# Fitting an antibody Fv to the sheet face of ribosomal protein bS6

An exposed β-sheet poses a mixed chemical problem: a binder has to cover fairly flat hydrophobic surface while accommodating the charged side chains and backbone groups around it. Here the sheet belonged to small ribosomal subunit protein bS6 from Chloroflexota, with isoleucine, methionine and tyrosine lying close to arginine, lysine and acidic residues.

Target sequence: MRQYELILILQPDLDEETRSGVIERVNTMIIESGGEIIKTDIWGTRQLAYEIQDFREGFYIYMEVSLSPASSTDFSQNLRYIEPIIRYMLIKED

Starting Fv: VH: QVQLVQSGAEVKKPGASVKVSCKAFGYIFTDAGIHWVRQAPGQGLEWVGWILILVDITRYAQKFQGRVTMTRDTSISTAYMELSRLRSDDTAVYYCARGDPSYSYYIFDYWGQGTMVTVSS VL: DIQMTQSPSSVSASVGDRVTIACQASQSVDDELNWYQQRPGKAPQLLIYKASTLQSGVPSRFSGSGSGTDFTLTINSLQPEDFATYYCQQDESYPLTFGGGTKLEIK

Co-folded model of the target and the binder:
């Protein structure tokens, strides 16, 4: 198991129910891969330095998670299928 | 064509600071990270640290913690590394390198040409 | 910190030879191991990532193998342009660390 920082950027104009659903789906994916959610921190809506999918803002969610290195690639690839997520970054925790 | 172009050579005295720039071309700058790697004359490669451009998250090797600052200016697609309290063993070529955005951030697929920093008394 | 030990530190070989370069990590890095080539006076270039995946544009005479602590870079049918120093690098954990390098000299 390894510690990661996961940054999710969602479409900016989602209602709370949709955002919560995305977070719950990501949490389920982590748990089903044998991982653990350490921390979730909502950073909120921020300006993007460049447009992503024609959005100039994004809703940022920061997470600290534990995943096996073997499952992290599949986990990252599966995030692509969550339509409200416009960007994700999975980086190793210090 | 992905390209990283670095600022020119610097000659500094001990105790000074140096700021090296790394301008990115040919890709969306905020998609990737920039790593800094140095190479003392006749020696191997040493990782200094990196910056994740979009969110301004930095990680430094412990030996540089407190002396190095990595920043970026997304409006001109440029990353910077500033090293302070220079000493003679900081003499090295300093490279910037792109962290591959399509896979993970820790594979250095493109490198700048290097910037020689010479620290002499 | 994970120390990366390369061997040999230098090797001389002829065009057409098969050359192997070893890299050993002080603890497991799984497959998080990359190889770079540095020609004299030039920046390093990526050859191989994730232990065995060739970077686009790298000739097929290069191959990488290994996992855990023991890794090998192999050059089949050595060419004159392969004169360079080769570095392994782990990206399993911070700080990212490089091996000491292997200088390949062509006879």
């Amino acid at each position: 198991m390894r510690q990661y920082e996961l940054i999710l950027i969602l479409q900016p104009d989602l209602d709370e129910e949709t955002r919560s659903g995305v977070i719950e789906r990501v949490n389920t994916m982590i748990i089903e891969s044998g991982g653990e959610i350490i921390k979730t921190d909502i950073w909120g809506t921020r300006q993007l330095a460049y447009e992503i999918q024609d959005f100039r803002e994004g809703f940022y969610i920061y997470m600290e998670v534990s995943l096996s290195p073997a499952s992290s690639t599949d986990f990252s690839q599966n995030l692509r299928y969550i339509e409200p997520i416009i960007r994700y970054m999975l980086i190793k925790e210090d | 064509q992905v390209q990283l172009v670095q600022s020119g050579a610097e000659v500094k005295k001990p105790g000074a600071s140096v700021k090296v720039s790394c301008k990115a071309f040919g890709y969306i700058f905020t998609d990737a990270g920039i790593h800094w790697v140095r190479q003392a004359p006749g020696q191997g490669l040493e990782w200094v640290g990196w910056i994740l451009i979009l969110v301004d998250i930095t990680r430094y090797a412990q030996k540089f913690q407190g002396r190095v600052t990595m920043t970026r200016d997304t409006s001109i697609s440029t990353a910077y590394m500033e090293l302070s309290r220079l000493r003679s063993d900081d003499t090295a070529v300093y490279y910037c390198a792109r962290g591959d955005p399509s896979y993970s951030y820790y594979i250095f697929d493109y490198w700048g040409q290097g910037t020689m920093v010479t620290v002499s008394s | 910190d994970i120390q990366m030990t390369q061997s040999p530190s230098s090797v001389s070989a002829s065009v057409g030879d098969r050359v192997t370069i070893a890299c050993q990590a002080s603890q497991s890095v799984d497959d998080e191991l990359n190889w770079y080539q540095q020609r004299p006076g030039k920046a390093p270039q990526l050859l191989i990532y994730k232990a065995s995946t060739l970077q686009s544009g790298v000739p097929s005479r290069f191959s990488g193998s290994g996992s855990g602590t023991d890794f090998t870079l192999t050059i089949n049918s050595l060419q004159p342009e392969d004169f360079a120093t080769y570095y392994c690098q782990q990206d399993e954990s911070y700080p990212l660390t490089f091996g000491g390098g292997t200088k390949l000299e062509i006879k």

Numbering is sequential along each chain and follows no antibody scheme. All structures and changes in binding were computed predictions, and none was checked by experiment.

In the starting model, heavy CDR-H2 lay across target Y60, M89 and I91, while CDR-H1 reached target Y50 and R87. CDR-H3 and the light chain met the target stretch from I91 to D94, and the light chain also reached target R2. Each variant was compared with the working design, meaning the best sequence up to that point.

## Heavy S102→D

Heavy S102→D left predicted binding about the same. This CDR-H3 serine had no stable contact, and aspartate only grazed target R80. A charge so loosely engaged probably contributed little, and the starting sequence remained the working design.

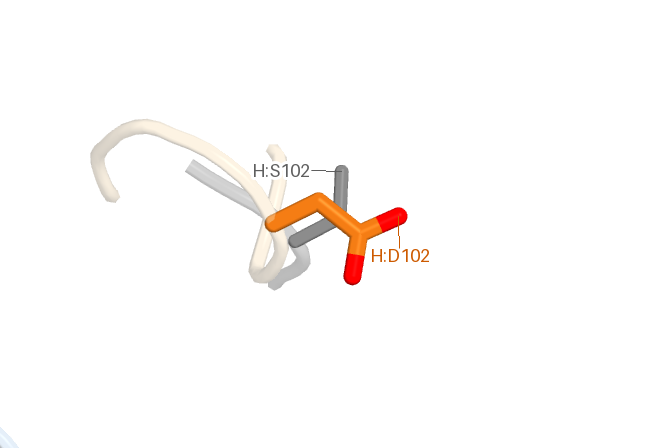
Heavy S102→D, with the old side chain gray and the new one orange; target residues, blue in the close-ups, are too distant to appear here. Only one of the repeated predictions is pictured each time, with dashes for its possible hydrogen bonds; the text counts only contacts that most of the models share.

## Heavy Y105→R

Heavy Y105→R underperformed in silico. The CDR-H3 tyrosine had rested on target I91, whereas arginine lay against target M89, and heavy L54 picked up target I9. Trading an aromatic ring for a charge beside these hydrophobic residues was probably unfavorable. Tyrosine stayed.

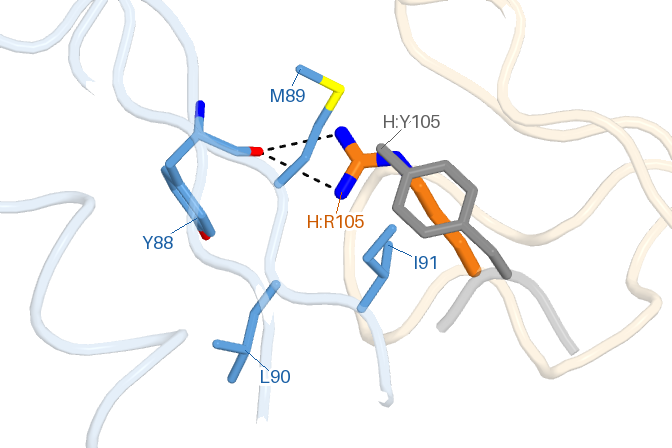
Heavy Y105→R beside target Y88, M89, L90 and I91.

## Light E92→Y

Light E92→Y was predicted to strengthen binding. The CDR-L3 glutamate had formed a salt bridge and a backbone hydrogen bond with target R2. Tyrosine kept the backbone bond and packed against the arginine, while light E32 took over the salt bridge. The gain plausibly came from adding an aromatic surface for target R2 while its charge remained paired. This variant became the working design.

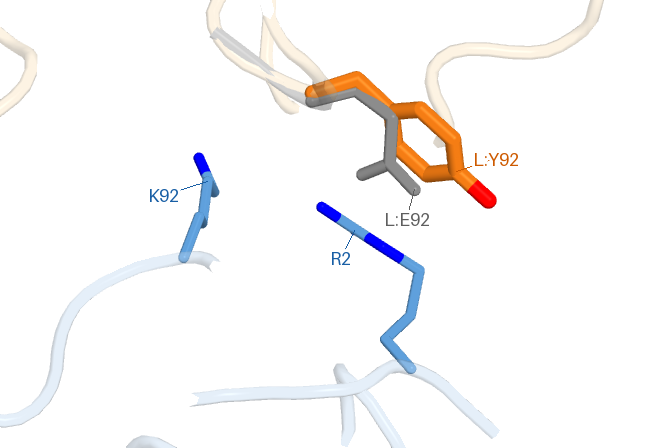
Light E92→Y with target R2 and K92.

## Heavy Y105→L

Heavy Y105→L underperformed the new working design in silico and was dropped. Tyrosine now covered both target M89 and I91, but leucine only brushed target L90. Elsewhere, heavy T30 gained a hydrogen bond to target Y50 and heavy V55 reached target I7. Hydrophobic character alone apparently could not replace the ring's reach.

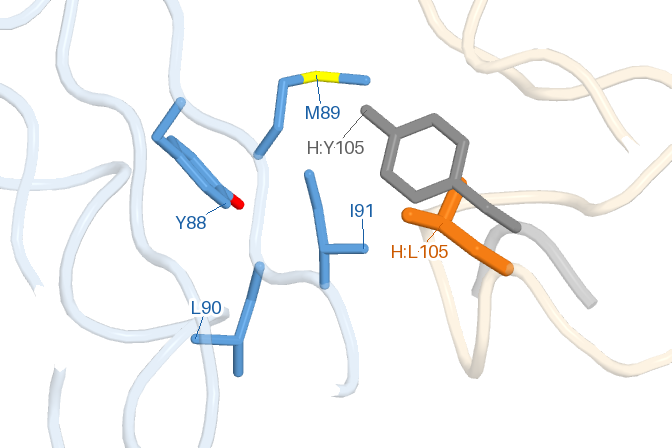
Heavy Y105→L near target Y88 through I91.

## Light Y94→N

With light Y94→N, binding was predicted to weaken sharply. This CDR-L3 tyrosine had hydrogen-bonded to the backbone of target K92 and lain along target K92, E93 and D94. Asparagine engaged only target D94, through packing and a hydrogen bond. The shorter side chain seemed unable to span the segment or reach the same backbone group, so tyrosine was retained.

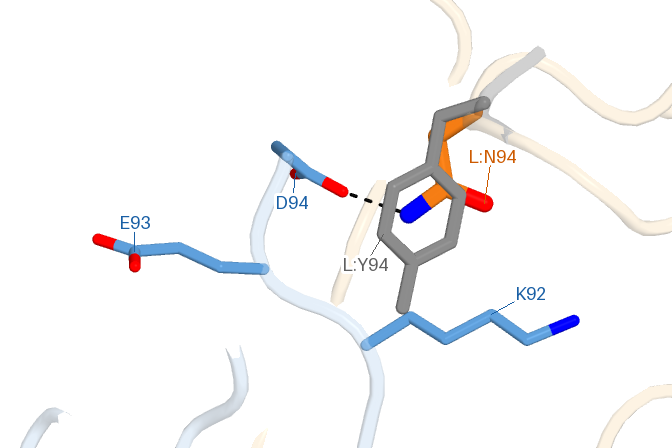
Light Y94→N alongside target K92, E93 and D94.

## Heavy L52→F

Heavy L52→F underperformed by a wide margin in silico. Leucine in CDR-H2 had contacted both target M89 and I91. Phenylalanine kept only M89, and heavy R59 lost its packing against target D94. The larger, rigid ring probably fitted poorly and disturbed the surrounding loop. The working design kept leucine.

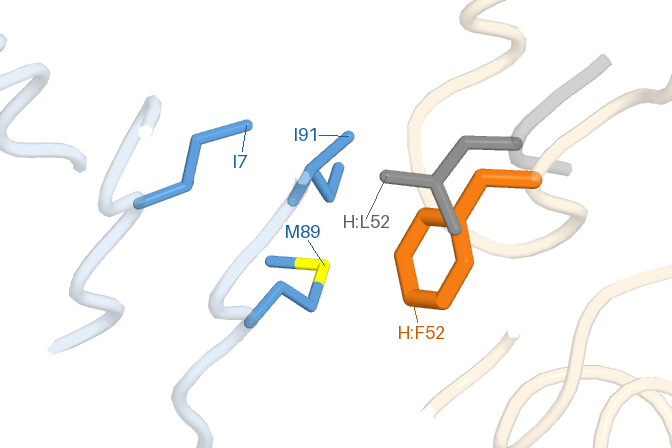
Heavy L52→F with target I7, M89 and I91.

## Light K50→S

Light K50→S made no appreciable difference to predicted binding and was not adopted. The CDR-L2 lysine had only skimmed target T73, and serine made no lasting contact, consistent with a peripheral position. Heavy Y105 also lost contact with target M89, without evident cost.

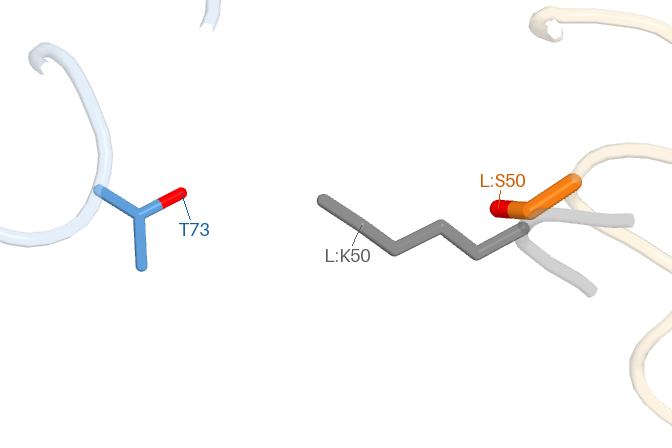
Light K50→S near target T73.

## Heavy V55→Y

Heavy V55→Y was predicted to weaken binding greatly. The CDR-H2 valine had sat against target Y60 and M89, and tyrosine kept both while adding target I7 and I9. Those contacts did not explain the loss. Crowding or burial of the hydroxyl was possible, but neither was established. Valine stayed.

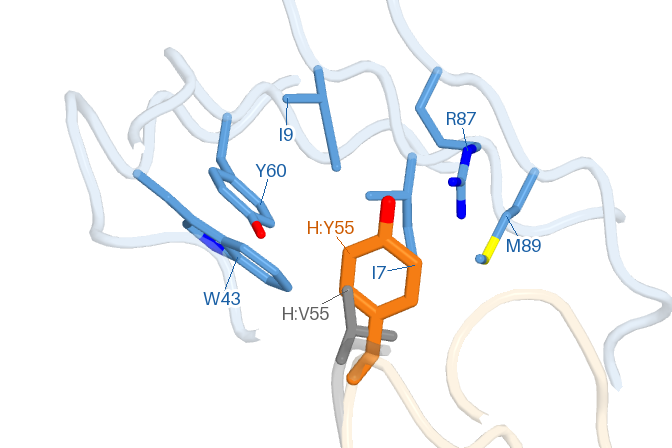
Heavy V55→Y among target I7, I9, W43, Y60, R87 and M89.

## Heavy L52→Q

In silico, heavy L52→Q underperformed and was set aside. Glutamine touched target M89 and I91 as leucine had, and heavy V55 gained target I7. However, heavy R59 lost its salt bridge and packing with target D94, and heavy Y106 came away from target I91. A polar amide probably suited this hydrophobic spot poorly. Together with the phenylalanine result, this suggested that both shape and polarity mattered.

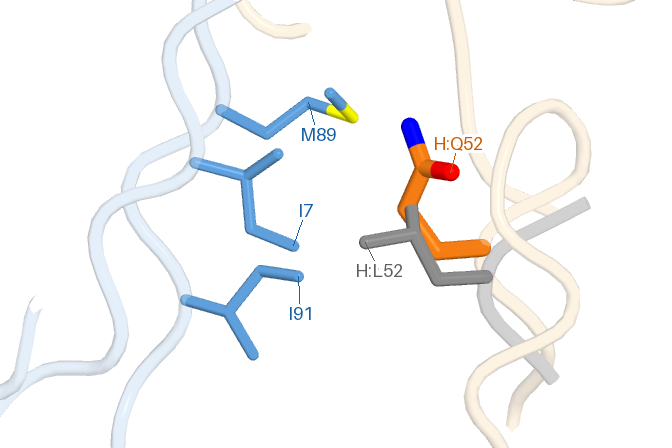
Heavy L52→Q facing target I7, M89 and I91.

## Light Q55→F

Predicted binding was essentially unchanged by light Q55→F. Neither side chain at this CDR-L2 position engaged the target consistently, so the ring presumably had nothing to cover. Heavy I57 gained target I7 while heavy Y105 lost target M89. The substitution was not carried forward.

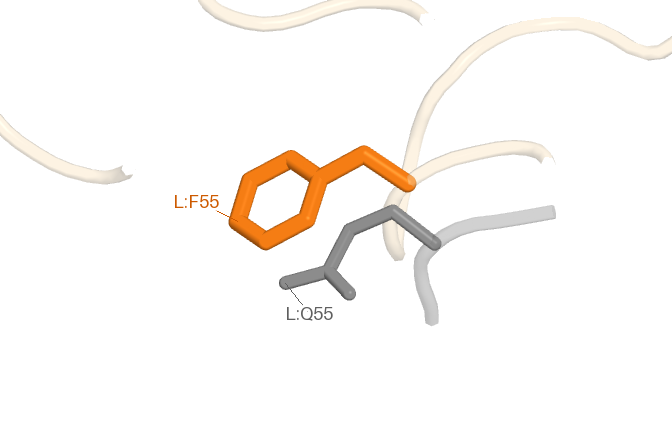
Light Q55→F, with no target residue near enough to draw.

## Heavy Y105→A

Heavy Y105→A was predicted to weaken binding. Alanine gave up the tyrosine's packing on target M89 and I91 and made no persistent contact of its own. A new contact between heavy V55 and target I7 apparently did not compensate. The result supported a direct role for the ring, which was kept.

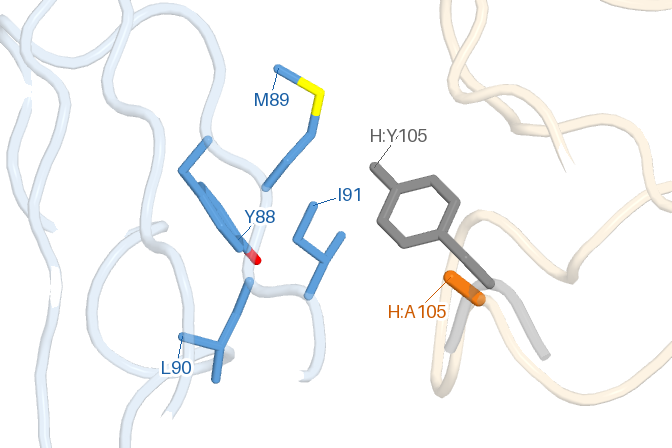
Heavy Y105→A beside target Y88, M89, L90 and I91.

## Heavy V55→N

The heavy V55→N variant underperformed in silico and was discarded. Where valine had packed against target Y60 and M89, asparagine made only glancing contact with these and target I7. Although similar in size, asparagine is costlier to remove from water, which probably made it a poor partner for this nonpolar surface.

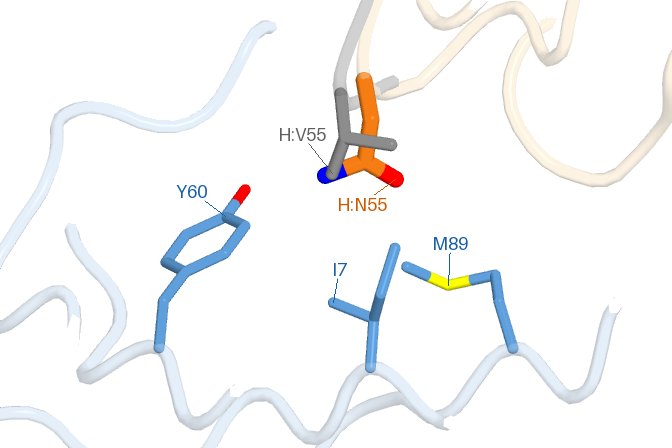
Heavy V55→N with target I7, Y60 and M89.

## Heavy L54→M

Heavy L54→M outperformed the working design in silico. Both side chains at this CDR-H2 position packed against target I9 and M89, so the contacts gave no clear reason. Methionine is unbranched and more flexible, and it may have settled more comfortably on the same surface. It joined light E92→Y in the working design.

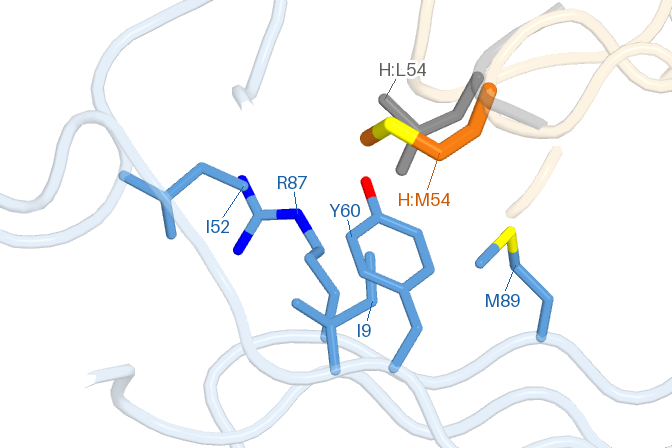
Heavy L54→M among target I9, I52, Y60, R87 and M89.

## Heavy Y105→L with heavy M54 in place

On this background, heavy Y105→L was predicted to weaken binding severely. Leucine again lost the packing on target M89 and I91, managing only slight contact with target L90 and I91. Heavy M54 gained target I52, but heavy V55 slipped off target Y60. That shift may have contributed to the larger penalty this time. Tyrosine remained.

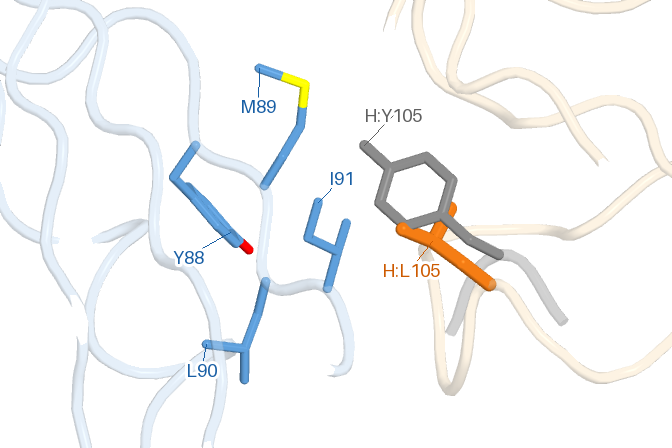
Heavy Y105→L shown with target Y88 through I91.

## Heavy W50→I

Heavy W50→I underperformed heavily in silico and was rejected. The CDR-H2 tryptophan had packed against target I91, whereas isoleucine held no contact, and heavy V55 also lost target Y60. The broad indole probably reached across a gap that isoleucine could not fill, and it may have supported the rest of the loop.

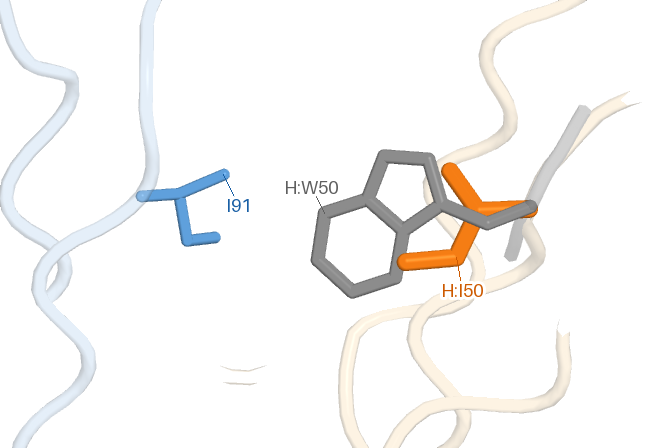
Heavy W50→I opposite target I91.

## Heavy F29→M

Heavy F29→M performed about level with the working design in silico. Neither residue at this CDR-H1 position made sustained contact with the target, and the exchange of one hydrophobic side chain for another seemed tolerated. Phenylalanine was kept.

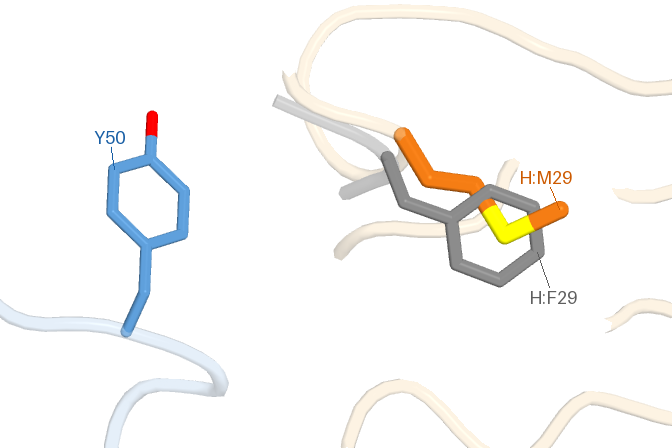
Heavy F29→M near target Y50.

## Heavy I57→Y

Binding was predicted to weaken with heavy I57→Y. The CDR-H2 isoleucine had lightly touched target E5, I7, W43 and I91. Tyrosine hydrogen-bonded to target E5 and packed on it and I91, but heavy Y105 lost target I91 and light Y94 lost target D94. The new ring seemingly gained its contacts at the expense of more useful ones, and isoleucine stayed.

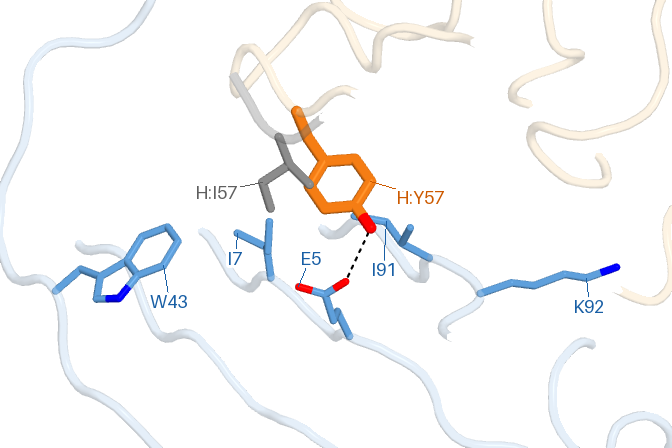
Heavy I57→Y with target E5, I7, W43, I91 and K92.

## Heavy T30→A

Heavy T30→A outperformed in silico and entered the working design. Threonine and alanine at this CDR-H1 position both packed against target Y50, leaving the gain unexplained by contacts alone. A small methyl group may have fitted beside the ring more easily, with no hydroxyl to desolvate.

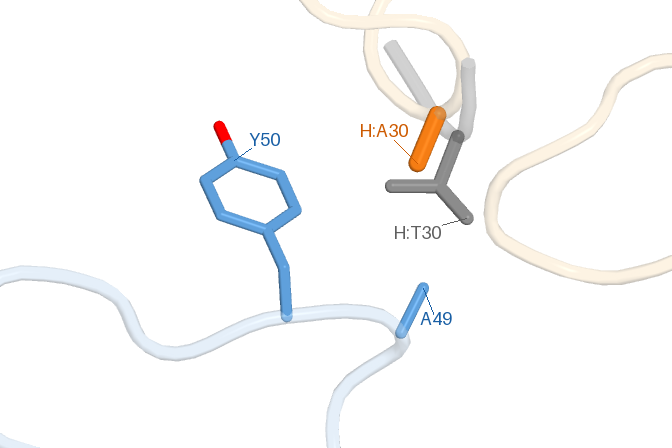
Heavy T30→A beside target A49 and Y50.

## Light E92→Y / heavy L54→M / heavy T30→A

The best design overall carried light E92→Y / heavy L54→M / heavy T30→A. It far outperformed the starting Fv in silico, and its interface was modelled with confidence.

Final Fv: VH: QVQLVQSGAEVKKPGASVKVSCKAFGYIFADAGIHWVRQAPGQGLEWVGWILIMVDITRYAQKFQGRVTMTRDTSISTAYMELSRLRSDDTAVYYCARGDPSYSYYIFDYWGQGTMVTVSS VL: DIQMTQSPSSVSASVGDRVTIACQASQSVDDELNWYQQRPGKAPQLLIYKASTLQSGVPSRFSGSGSGTDFTLTINSLQPEDFATYYCQQDYSYPLTFGGGTKLEIK

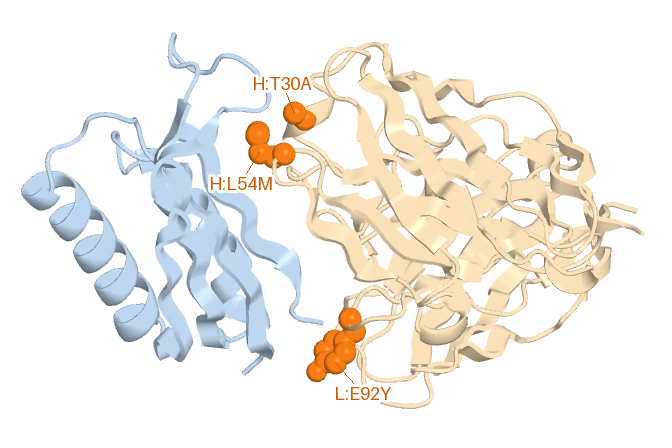
The whole final complex, with the target pale blue, the Fv pale orange and the side chains of light E92→Y / heavy L54→M / heavy T30→A as orange spheres.

## What this target wants from a binder

The predictions favored a closely fitted hydrophobic cover over target M89 and I91, extending to target I9 and Y60. That meant large aromatics at heavy W50 and Y105, compact aliphatic residues at heavy L52 and V55, and a flexible methionine at heavy 54. Beside target Y50, alanine was preferred to threonine at heavy 30.

At the charged border, the models favored tyrosines backed by complementary charges. Light Y92 packed on target R2, and light Y94 lay along target K92 to D94 while bonding to the backbone, as did heavy Y106 at target K92. Salt bridges linked light E32 to target R2 and K92, light D91 to target K92, heavy D31 to target R87, and heavy R59 to target E5. Those charged binder residues and heavy Y106 were never substituted, so their individual importance remained untested.

The predictions argued against amides or bulky rings at heavy 52 and 55, tyrosine at heavy 57, and giving up the aromatics at heavy 50, heavy 105 or light 94. Substitutions with little or no target contact changed little. Extra contacts alone were an unreliable guide, and the favored substitutions were those that kept their existing target partners without displacing their neighbors.